# Side chains at a nanobody interface with PqqA binding protein

The target was the PqqA binding protein from Pseudomonadota.

Target sequence: MGEPRRVAFDHSVPLSIAKYFRFQWEPAQNCHVLLYPEGMVKLPGSAGEIMKRVDGTKSLDSIVEALQSAFPEAPDLRADVVDFLEVAHGNGWIRPANAQ

Starting nanobody (VHH), numbered sequentially along the chain: ELQLVESGGGLVQAGGSLTVSCAASGDVDRIKIMGWSRQAPGKERELVAEILGSGLIVYADTVKGRFTISRDNAKNTLYLQMNSLKPEDTAMYYCAASERVPPLDMAKHWGQGTQVTVSG

Here is the predicted structure of the unmutated complex.
């Protein structure tokens, strides 16, 4: 089993869902998904929670702040958010504002 | 190698409570996230609850307020306390663990499941 490709990016720039994907709730899967022409990526649980905040206006830093406000009982979210978003960037799911 | 063994399933009347457990053994130091999923007959497997090492807990809307996930790190055991059980909670309950965050639909390690049946 290969490790996921993690690609770093500037944590202070706004993040958006890459245009190839459509992010939405999928009732049949009971989770959020990324839809693309040939399939979908399931984003259950924390993956969905993080991606809900990738709206083109929030940086990774701002997403961490929003999640800490929403989940005050989880005092050390940053590492989990960094891990996820760097994988998402490596998979081409998200686009930092100064990429391209 | 990581192994997950669920236990605690059974038959319970609607409105009742039940706790299911998942004992992890083997390569437990690599676990980053654990969770519970369930599959009812004729339905897709769905996430019920997950807990990250950071303490972030996420519940499916259908169980929020009724179910509580917790983890005993000393015993490497994951729990799901299920209260106010309904017939629609009837399913095979699976423990899952992943070495990376988020597990996505690619949680790499699953137990064999424990059956919960809610009558009434």
């Amino acid at each position: 089993m290969g490790e996921p490709r993690r690609v770093a990016f500037d944590h202070s720039v706004p993040l958006s869902i890459a245009k190839y994907f459509r992010f939405q709730w999928e009732p049949a899967q009971n989770c959020h998904v990324l839809l693309y022409p040939e399939g979908m990526v399931k984003l259950p649980g924390s993956a969905g929670e993080i991606m809900k905040r990738v709206d083109g206006t929030k940086s990774l830093d701002s997403i961490v702040e929003a999640l800490q406000s929403a989940f005050p009982e989880a005092p050390d979210l940053r590492a989990d958010v960094v891990d996820f978003l760097e994988v998402a960037h490596g998979n081409g799911w998200i686009r930092p504002a100064n990429a391209q | 190698e990581l192994q997950l063994v669920e236990s605690g399933g059974g038959l319970v009347q609607a409105g009742g409570s039940l706790t299911v457990s998942c004992a992890a053994s083997g390569d437990v130091d690599r676990i980053k996230i654990m969770g519970w999923s369930r599959q009812a007959p004729g339905k897709e497997r769905e996430l019920v609850a997950e807990i990250l090492g950071s303490g972030l807990i996420v519940y499916a809307d259908t169980v929020k307020g009724r179910f509580t996930i917790s983890r005993d790190n000393a015993k490497n055991t994951l729990y799901l306390q299920m209260n106010s059980l309904k017939p629609e909670d009837t399913a095979m309950y699976y423990c899952a663990a992943s070495e990376r965050v988020p597990p996505l639909d690619m949680a790499k390690h699953w137990g064999q499941g424990t059956q919960v049946t809610v009558s009434g």

All structures and binding effects described here were predicted by computation, and none was measured.

## CDR2 and its CDR3 neighbors

Round 1 changed the binder's Ile57 to Leu in CDR2 and Leu104 to His in CDR3. Ile57 had only grazed target Phe71, while Leu104 had rested against target Trp93. Computed binding went down relative to the parent sequence, meaning the best design so far, and both swaps were dropped. The variant had no reliable pose, and neither swap could be blamed alone.

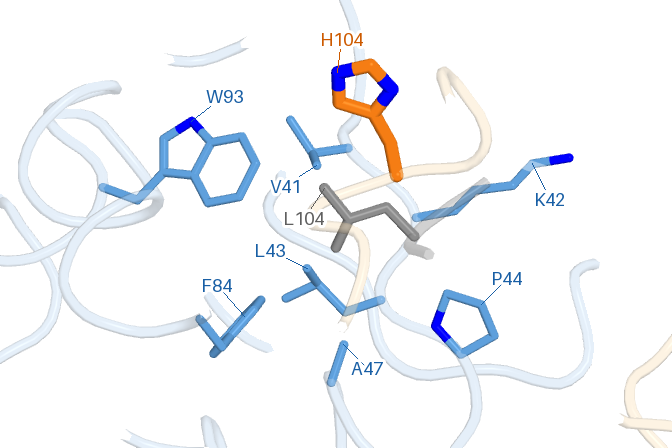
Leu104 to His near target Lys42, Phe84 and Trp93, with the old side chain gray, the new one orange and target residues blue. Dashes in these pictures mark polar contacts in a single prediction; the description keeps to bonds found in a majority of the models.

Round 2 swapped Ile57 to Tyr by itself, at the same glancing contact with target Phe71. The calculation disfavored it and gave no dependable pose. So faint a contact did not explain the loss, although isoleucine may have helped maintain the local shape of CDR2.

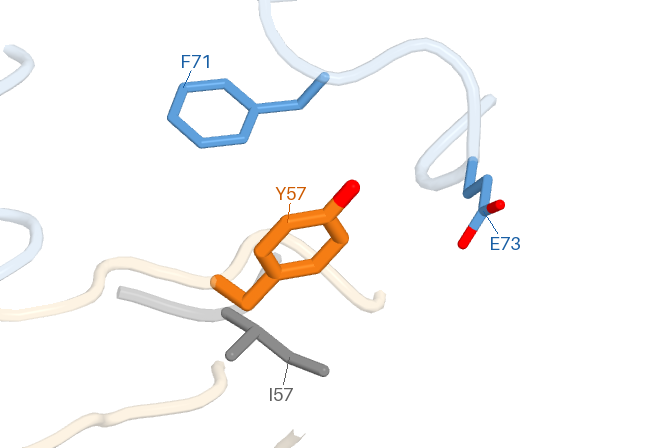
Ile57 to Tyr beside target Phe71 and Glu73.

In round 3, Val58 to Ser replaced a CDR2 side chain that lay against target Gly45, Ser46 and Glu49. The modelled interface deteriorated sharply, and the binder could not be placed with confidence. Serine is smaller and more polar than valine, so it probably covered this patch at the start of a target helix less well.

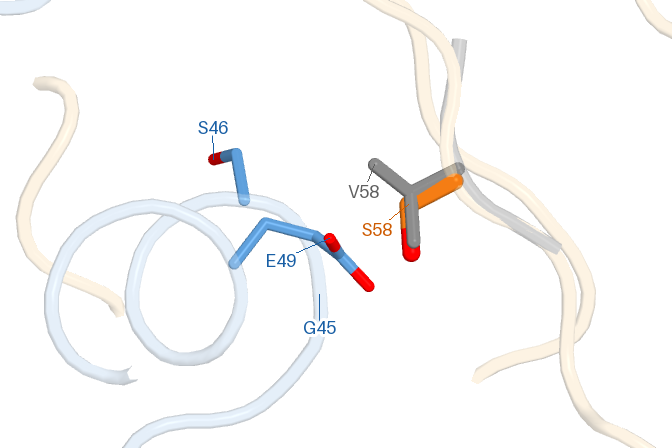
Val58 to Ser with target Gly45, Ser46 and Glu49.

Round 4 combined Glu50 to Ile and Ser54 to Ile in CDR2. Glu50 had touched target Gly45 and hydrogen-bonded to both the backbone and side chain of target Ser46. Ser54 had touched target Leu77 and hydrogen-bonded to target Asp80. The pair was predicted to be strongly deleterious, with no clear pose. An isoleucine side chain cannot form hydrogen bonds, a plausible cost at either position.

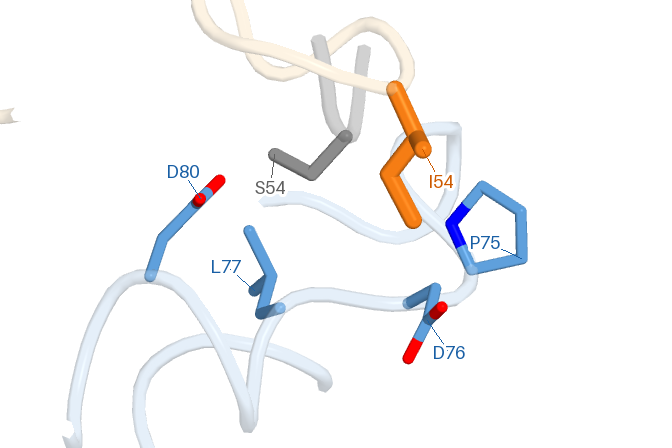
Ser54 to Ile near target Leu77 and Asp80, with the variant laid onto the parent's pose.

Round 5 paired Ser54 to Phe with Asp105 to Glu. The serine had engaged target Leu77 and Asp80, and the CDR3 aspartate had formed a salt bridge with target Lys42. Computed binding fell, and the new contacts were uncertain. Phenylalanine added bulk and removed a hydroxyl, while glutamate kept the charge on a longer arm; either could have spoiled the fit.

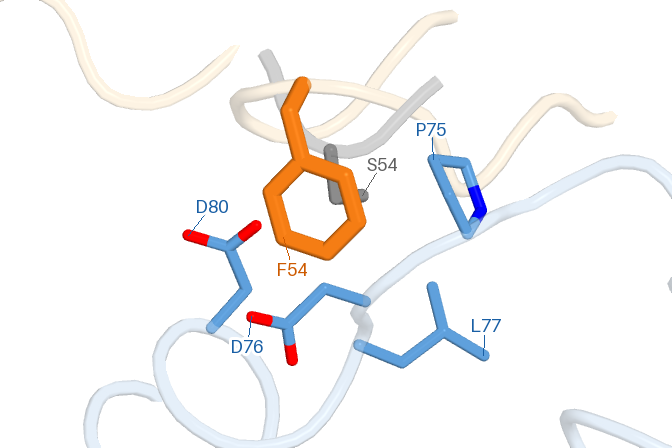
Ser54 to Phe among target Pro75, Asp76, Leu77 and Asp80.

Round 6 brought Ile33 to Leu in CDR1 and Leu104 to Glu. Ile33 had brushed target Ser46, and Leu104 had leaned on target Trp93. Together they were predicted to be neutral, so the parent sequence stayed. Leu33 kept its faint contact, Glu104 scarcely reached the tryptophan, and binder Glu46 stopped packing against target Asn30. Hydrophobic packing from position 104 therefore seemed dispensable, unless Leu33 compensated.

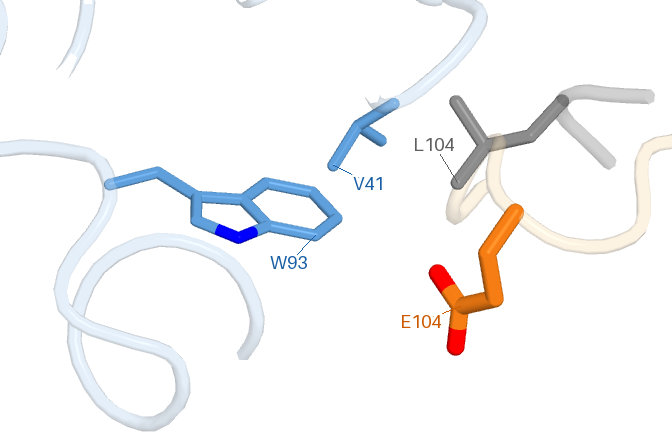
Leu104 to Glu near target Val41 and Trp93, with the old binder laid onto the new pose.

In round 7, Ser54 to Val altered the partner of target Leu77 and Asp80, and Lys108 to Ser altered a CDR3 residue with no persistent target contact. The variant was disfavored by the calculation and lacked a trustworthy pose. Isoleucine, phenylalanine and valine at position 54 had now all accompanied losses. This suggested a role for the serine hydroxyl, though each had come with a second swap.

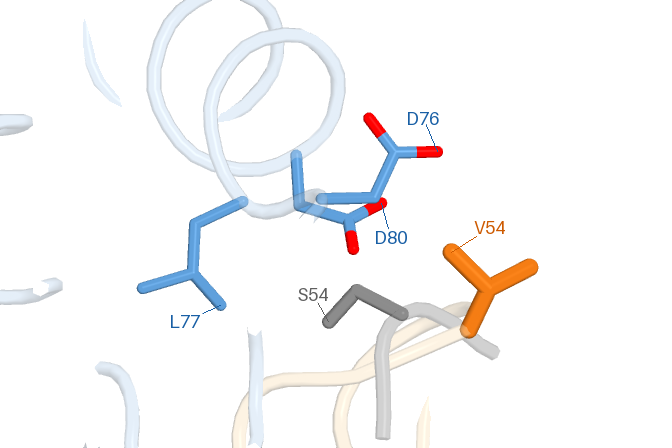
Ser54 to Val beside target Asp76, Leu77 and Asp80.

## Around target Lys42 and Ala74

Round 8 swapped Asp105 to Gln, removing the charge that had paired with target Lys42. Computed binding was essentially unchanged, and the swap was not kept. Gln105 hydrogen-bonded to the backbone of that lysine and lay against target Pro44. In the binder's framework, Glu44 took up a salt bridge with target Lys42, while Glu46 lost its packing against target Asn30. The substitute salt bridge probably helped offset the missing one.

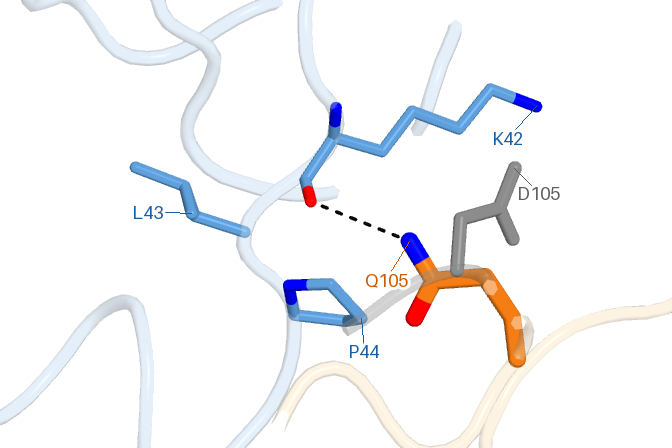
Asp105 to Gln with target Lys42, Leu43 and Pro44.

Round 9 changed Gly55 to Ala, where CDR2 just skimmed target Ala74. The modelled interface deteriorated, leaving no reliable contacts to explain why. Glycine permits backbone angles that other residues resist, so even a methyl group may have strained the loop.

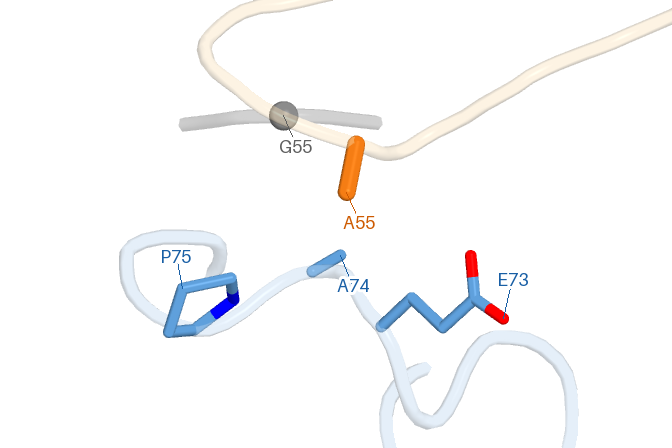
Gly55 to Ala near target Glu73, Ala74 and Pro75.

## CDR3 and the target's N-terminal segment

In round 10, Arg100 to Lys replaced a CDR3 residue that rested on target Pro4. The calculation was indifferent, and the starting design remained the parent sequence. Lys100 packed against target Glu3 and formed a salt bridge with it. Exposed charge pairs compete with water and often yield little, which may be why the exchange came out even.

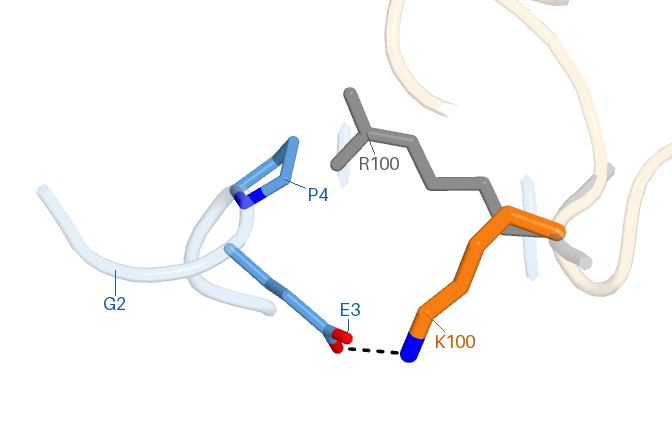
Arg100 to Lys with target Gly2, Glu3 and Pro4.

Round 11 joined Pro102 to Val with Asp105 to Asn. Pro102 had sat against target Phe84, and Asp105 had paired with target Lys42. Computed binding went up markedly, and this variant became the parent sequence. Val102 now touched target Pro4, and Asn105 touched target Pro44. Binder Glu44 gained the salt bridge to target Lys42, binder Glu46 lost its contacts with target Asn30, and binder Arg100 pressed against the like-charged target Arg6.

Neither swap was tested alone. Gln105 had produced a similar rearrangement without benefit, which hinted that replacing the rigid proline let CDR3 settle better, but the shorter amide of asparagine could also have mattered.

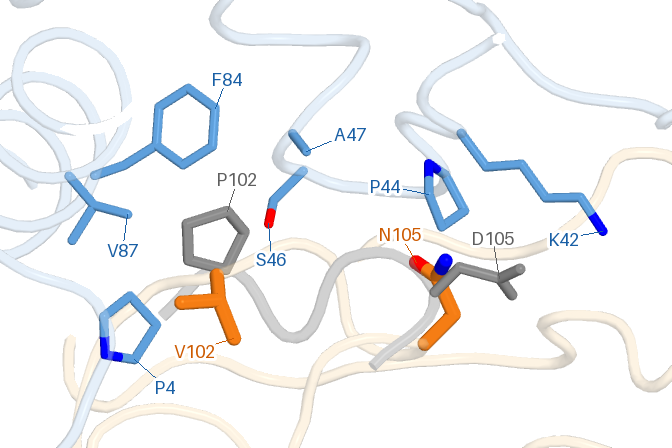
Pro102 to Val and Asp105 to Asn with target Pro4, Lys42, Pro44 and Phe84.

Round 12 swapped Arg100 to Tyr. In the new parent sequence, the arginine touched target Glu3, Arg6 and Val87. The swap was predicted to be beneficial and was carried forward. Tyr100 hydrogen-bonded to target Glu3 and lay against both it and target Pro4. Binder Glu46 regained its hydrogen bond to target Asn30, and binder Ser54 and Val58 added packing against target Asp80 and Phe71, respectively. Tyrosine likely relieved the repulsion from target Arg6 while offering a ring for packing and a hydroxyl for hydrogen bonding.

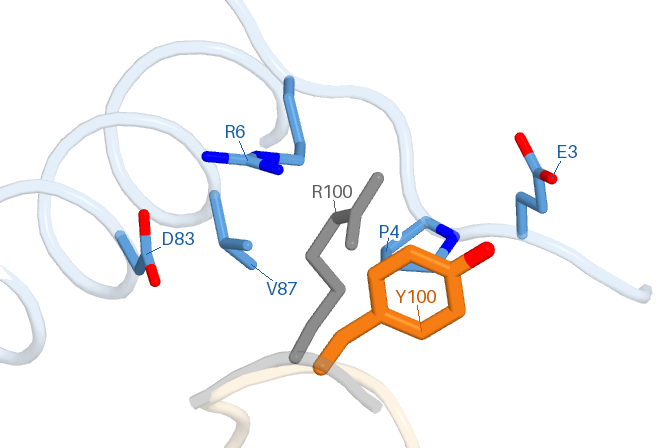
Arg100 to Tyr among target Glu3, Pro4, Arg6 and Val87.

Round 13 combined Ile57 to Ala, at the light contact with target Phe71, and Tyr100 to Arg, at the contact with target Glu3 and Pro4. The calculation strongly disfavored the pair. Ala57 still grazed the phenylalanine, Arg100 only brushed target Met1, and the binder shifted. It gained contacts along target Pro44 to Ser46, but its framework residues Glu44, Glu46 and Leu47 lost theirs with target Lys42, Asn30 and Pro44. The drop exceeded the gain in round 12, suggesting that Ala57 added a cost beyond the return of arginine.

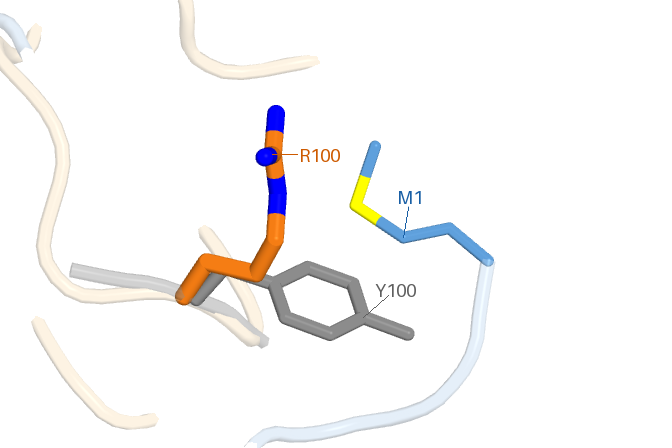
Tyr100 to Arg near target Met1, with the old binder laid onto the new pose.

## CDR2 between target Ser46 and Asp80

Round 14 changed Leu52 to Arg, where the leucine had nestled against target Ser46 and Asp80. Computed binding dropped steeply. Arg52 kept both contacts and even added a hydrogen bond to that serine and a salt bridge to that aspartate. However, binder Ser54 lost its packing against target Leu77 and Asp80, along with its backbone hydrogen bond to the latter. Crowding a neighbor and partly burying a charge probably cost more than the new bonds returned.

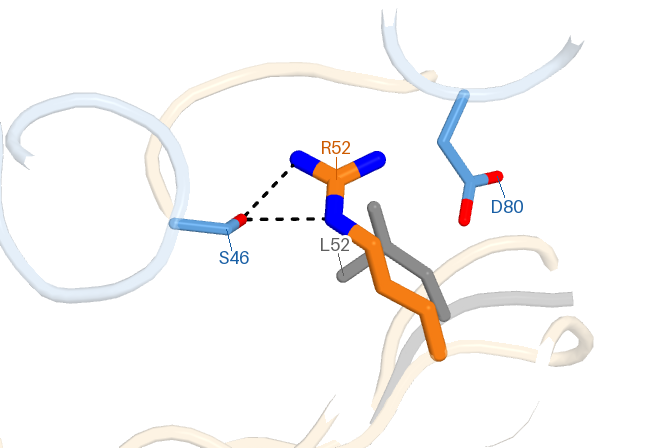
Leu52 to Arg with target Ser46 and Asp80.

In round 15, Gly53 to Arg altered a residue whose backbone hydrogen-bonded to target Asp80. The modelled interface fared about the same, and the parent sequence was retained. Arg53 made only slight contact with the aspartate, and binder Lys108 lost a hydrogen bond to the backbone of target Met1. The contacts did not explain this tolerance, although the arginine may have found room in solvent.

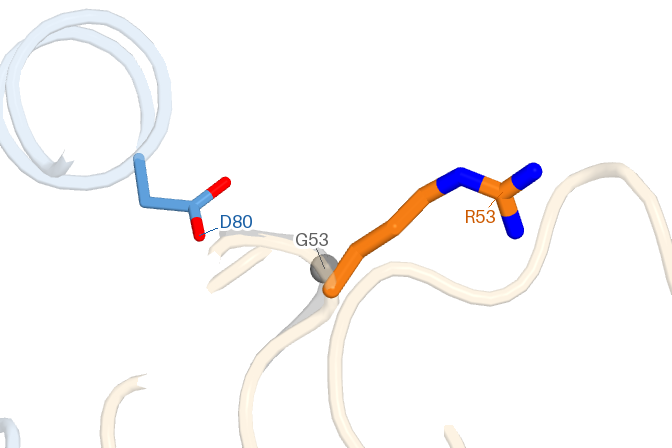
Gly53 to Arg beside target Asp80.

Round 16 swapped Leu56 to Glu, replacing a side chain that lay against target Phe71 and Leu77. This was predicted to be severely deleterious, and no convincing pose emerged. The likely reason was that a carboxylate pays heavily to shed water, and these nonpolar side chains offered it no compensating partner.

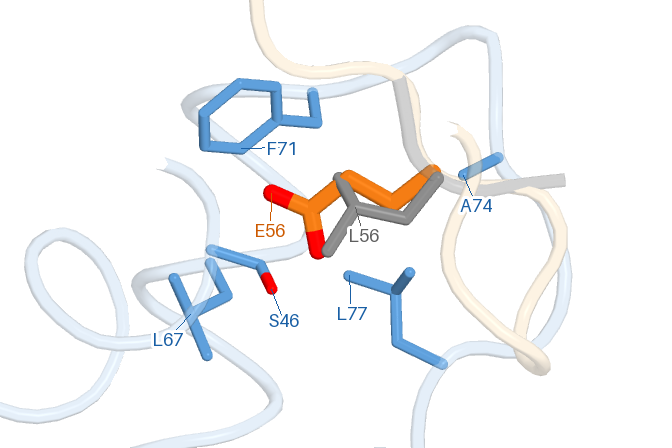
Leu56 to Glu near target Phe71, Ala74 and Leu77, with the variant laid onto the parent's pose.

Round 17 paired Glu50 to Phe with Tyr100 to Pro. Glu50 had touched target Gly45 and hydrogen-bonded to target Ser46, while Tyr100 had engaged target Glu3 and Pro4. The modelled interface deteriorated greatly, and the pose was unresolved. Both swaps removed hydrogen-bonding groups, and proline also restricts the backbone, so either or both could have been responsible.

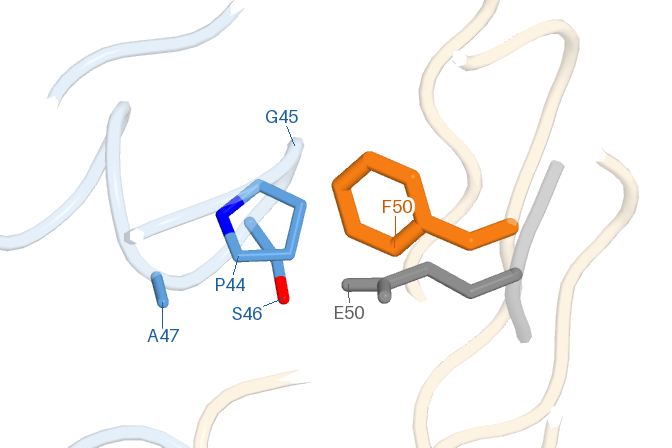
Glu50 to Phe with target Pro44, Gly45, Ser46 and Ala47.

## The interface as a whole

The best design was the round 12 variant, carrying Arg100 to Tyr, Pro102 to Val and Asp105 to Asn. Its computed binding was far above that of the start, and its interface was modelled with confidence.

Best sequence: ELQLVESGGGLVQAGGSLTVSCAASGDVDRIKIMGWSRQAPGKERELVAEILGSGLIVYADTVKGRFTISRDNAKNTLYLQMNSLKPEDTAMYYCAASEYVVPLNMAKHWGQGTQVTVSG

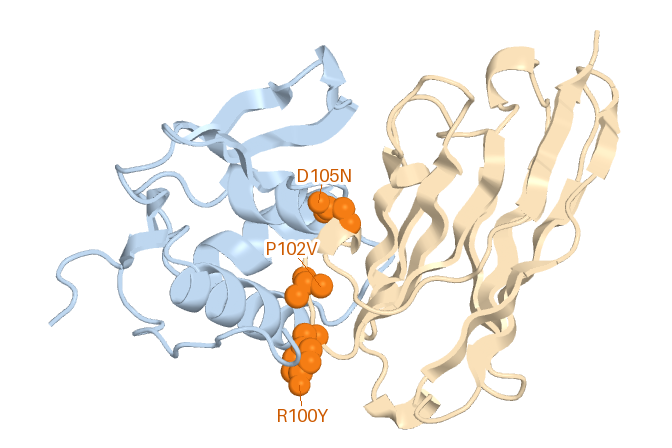
The whole final complex, with the target pale blue, the binder pale orange and the side chains that differ from the start as orange spheres.

In CDR2, the predictions favored aliphatic side chains: Leu52 against target Ser46 and Asp80, Leu56 against target Phe71 and Leu77, and Val58 over target Gly45, Ser46 and Glu49. They also favored hydrogen bonds from Glu50 to target Ser46 and from Ser54 to target Asp80, though that evidence came only from paired swaps.

In CDR3, they favored an uncharged, hydrogen-bonding aromatic at position 100, facing target Glu3 and Pro4, together with the combination of Val102 and Asn105. Binder Val101, Pro103 and Met106 covered the surface around target Phe84 and Trp93, while binder Lys32 and Glu44 formed salt bridges with target Asp83 and Lys42, but these positions were never varied.

The predictions argued against arginine at binder position 52, a negative charge at 56, a small polar residue at 58, and replacing Gly55 or Ile57 despite their faint contacts. Overall, they favored side chains that preserved their neighbors' fit, and a new salt bridge alone was not enough to raise computed binding.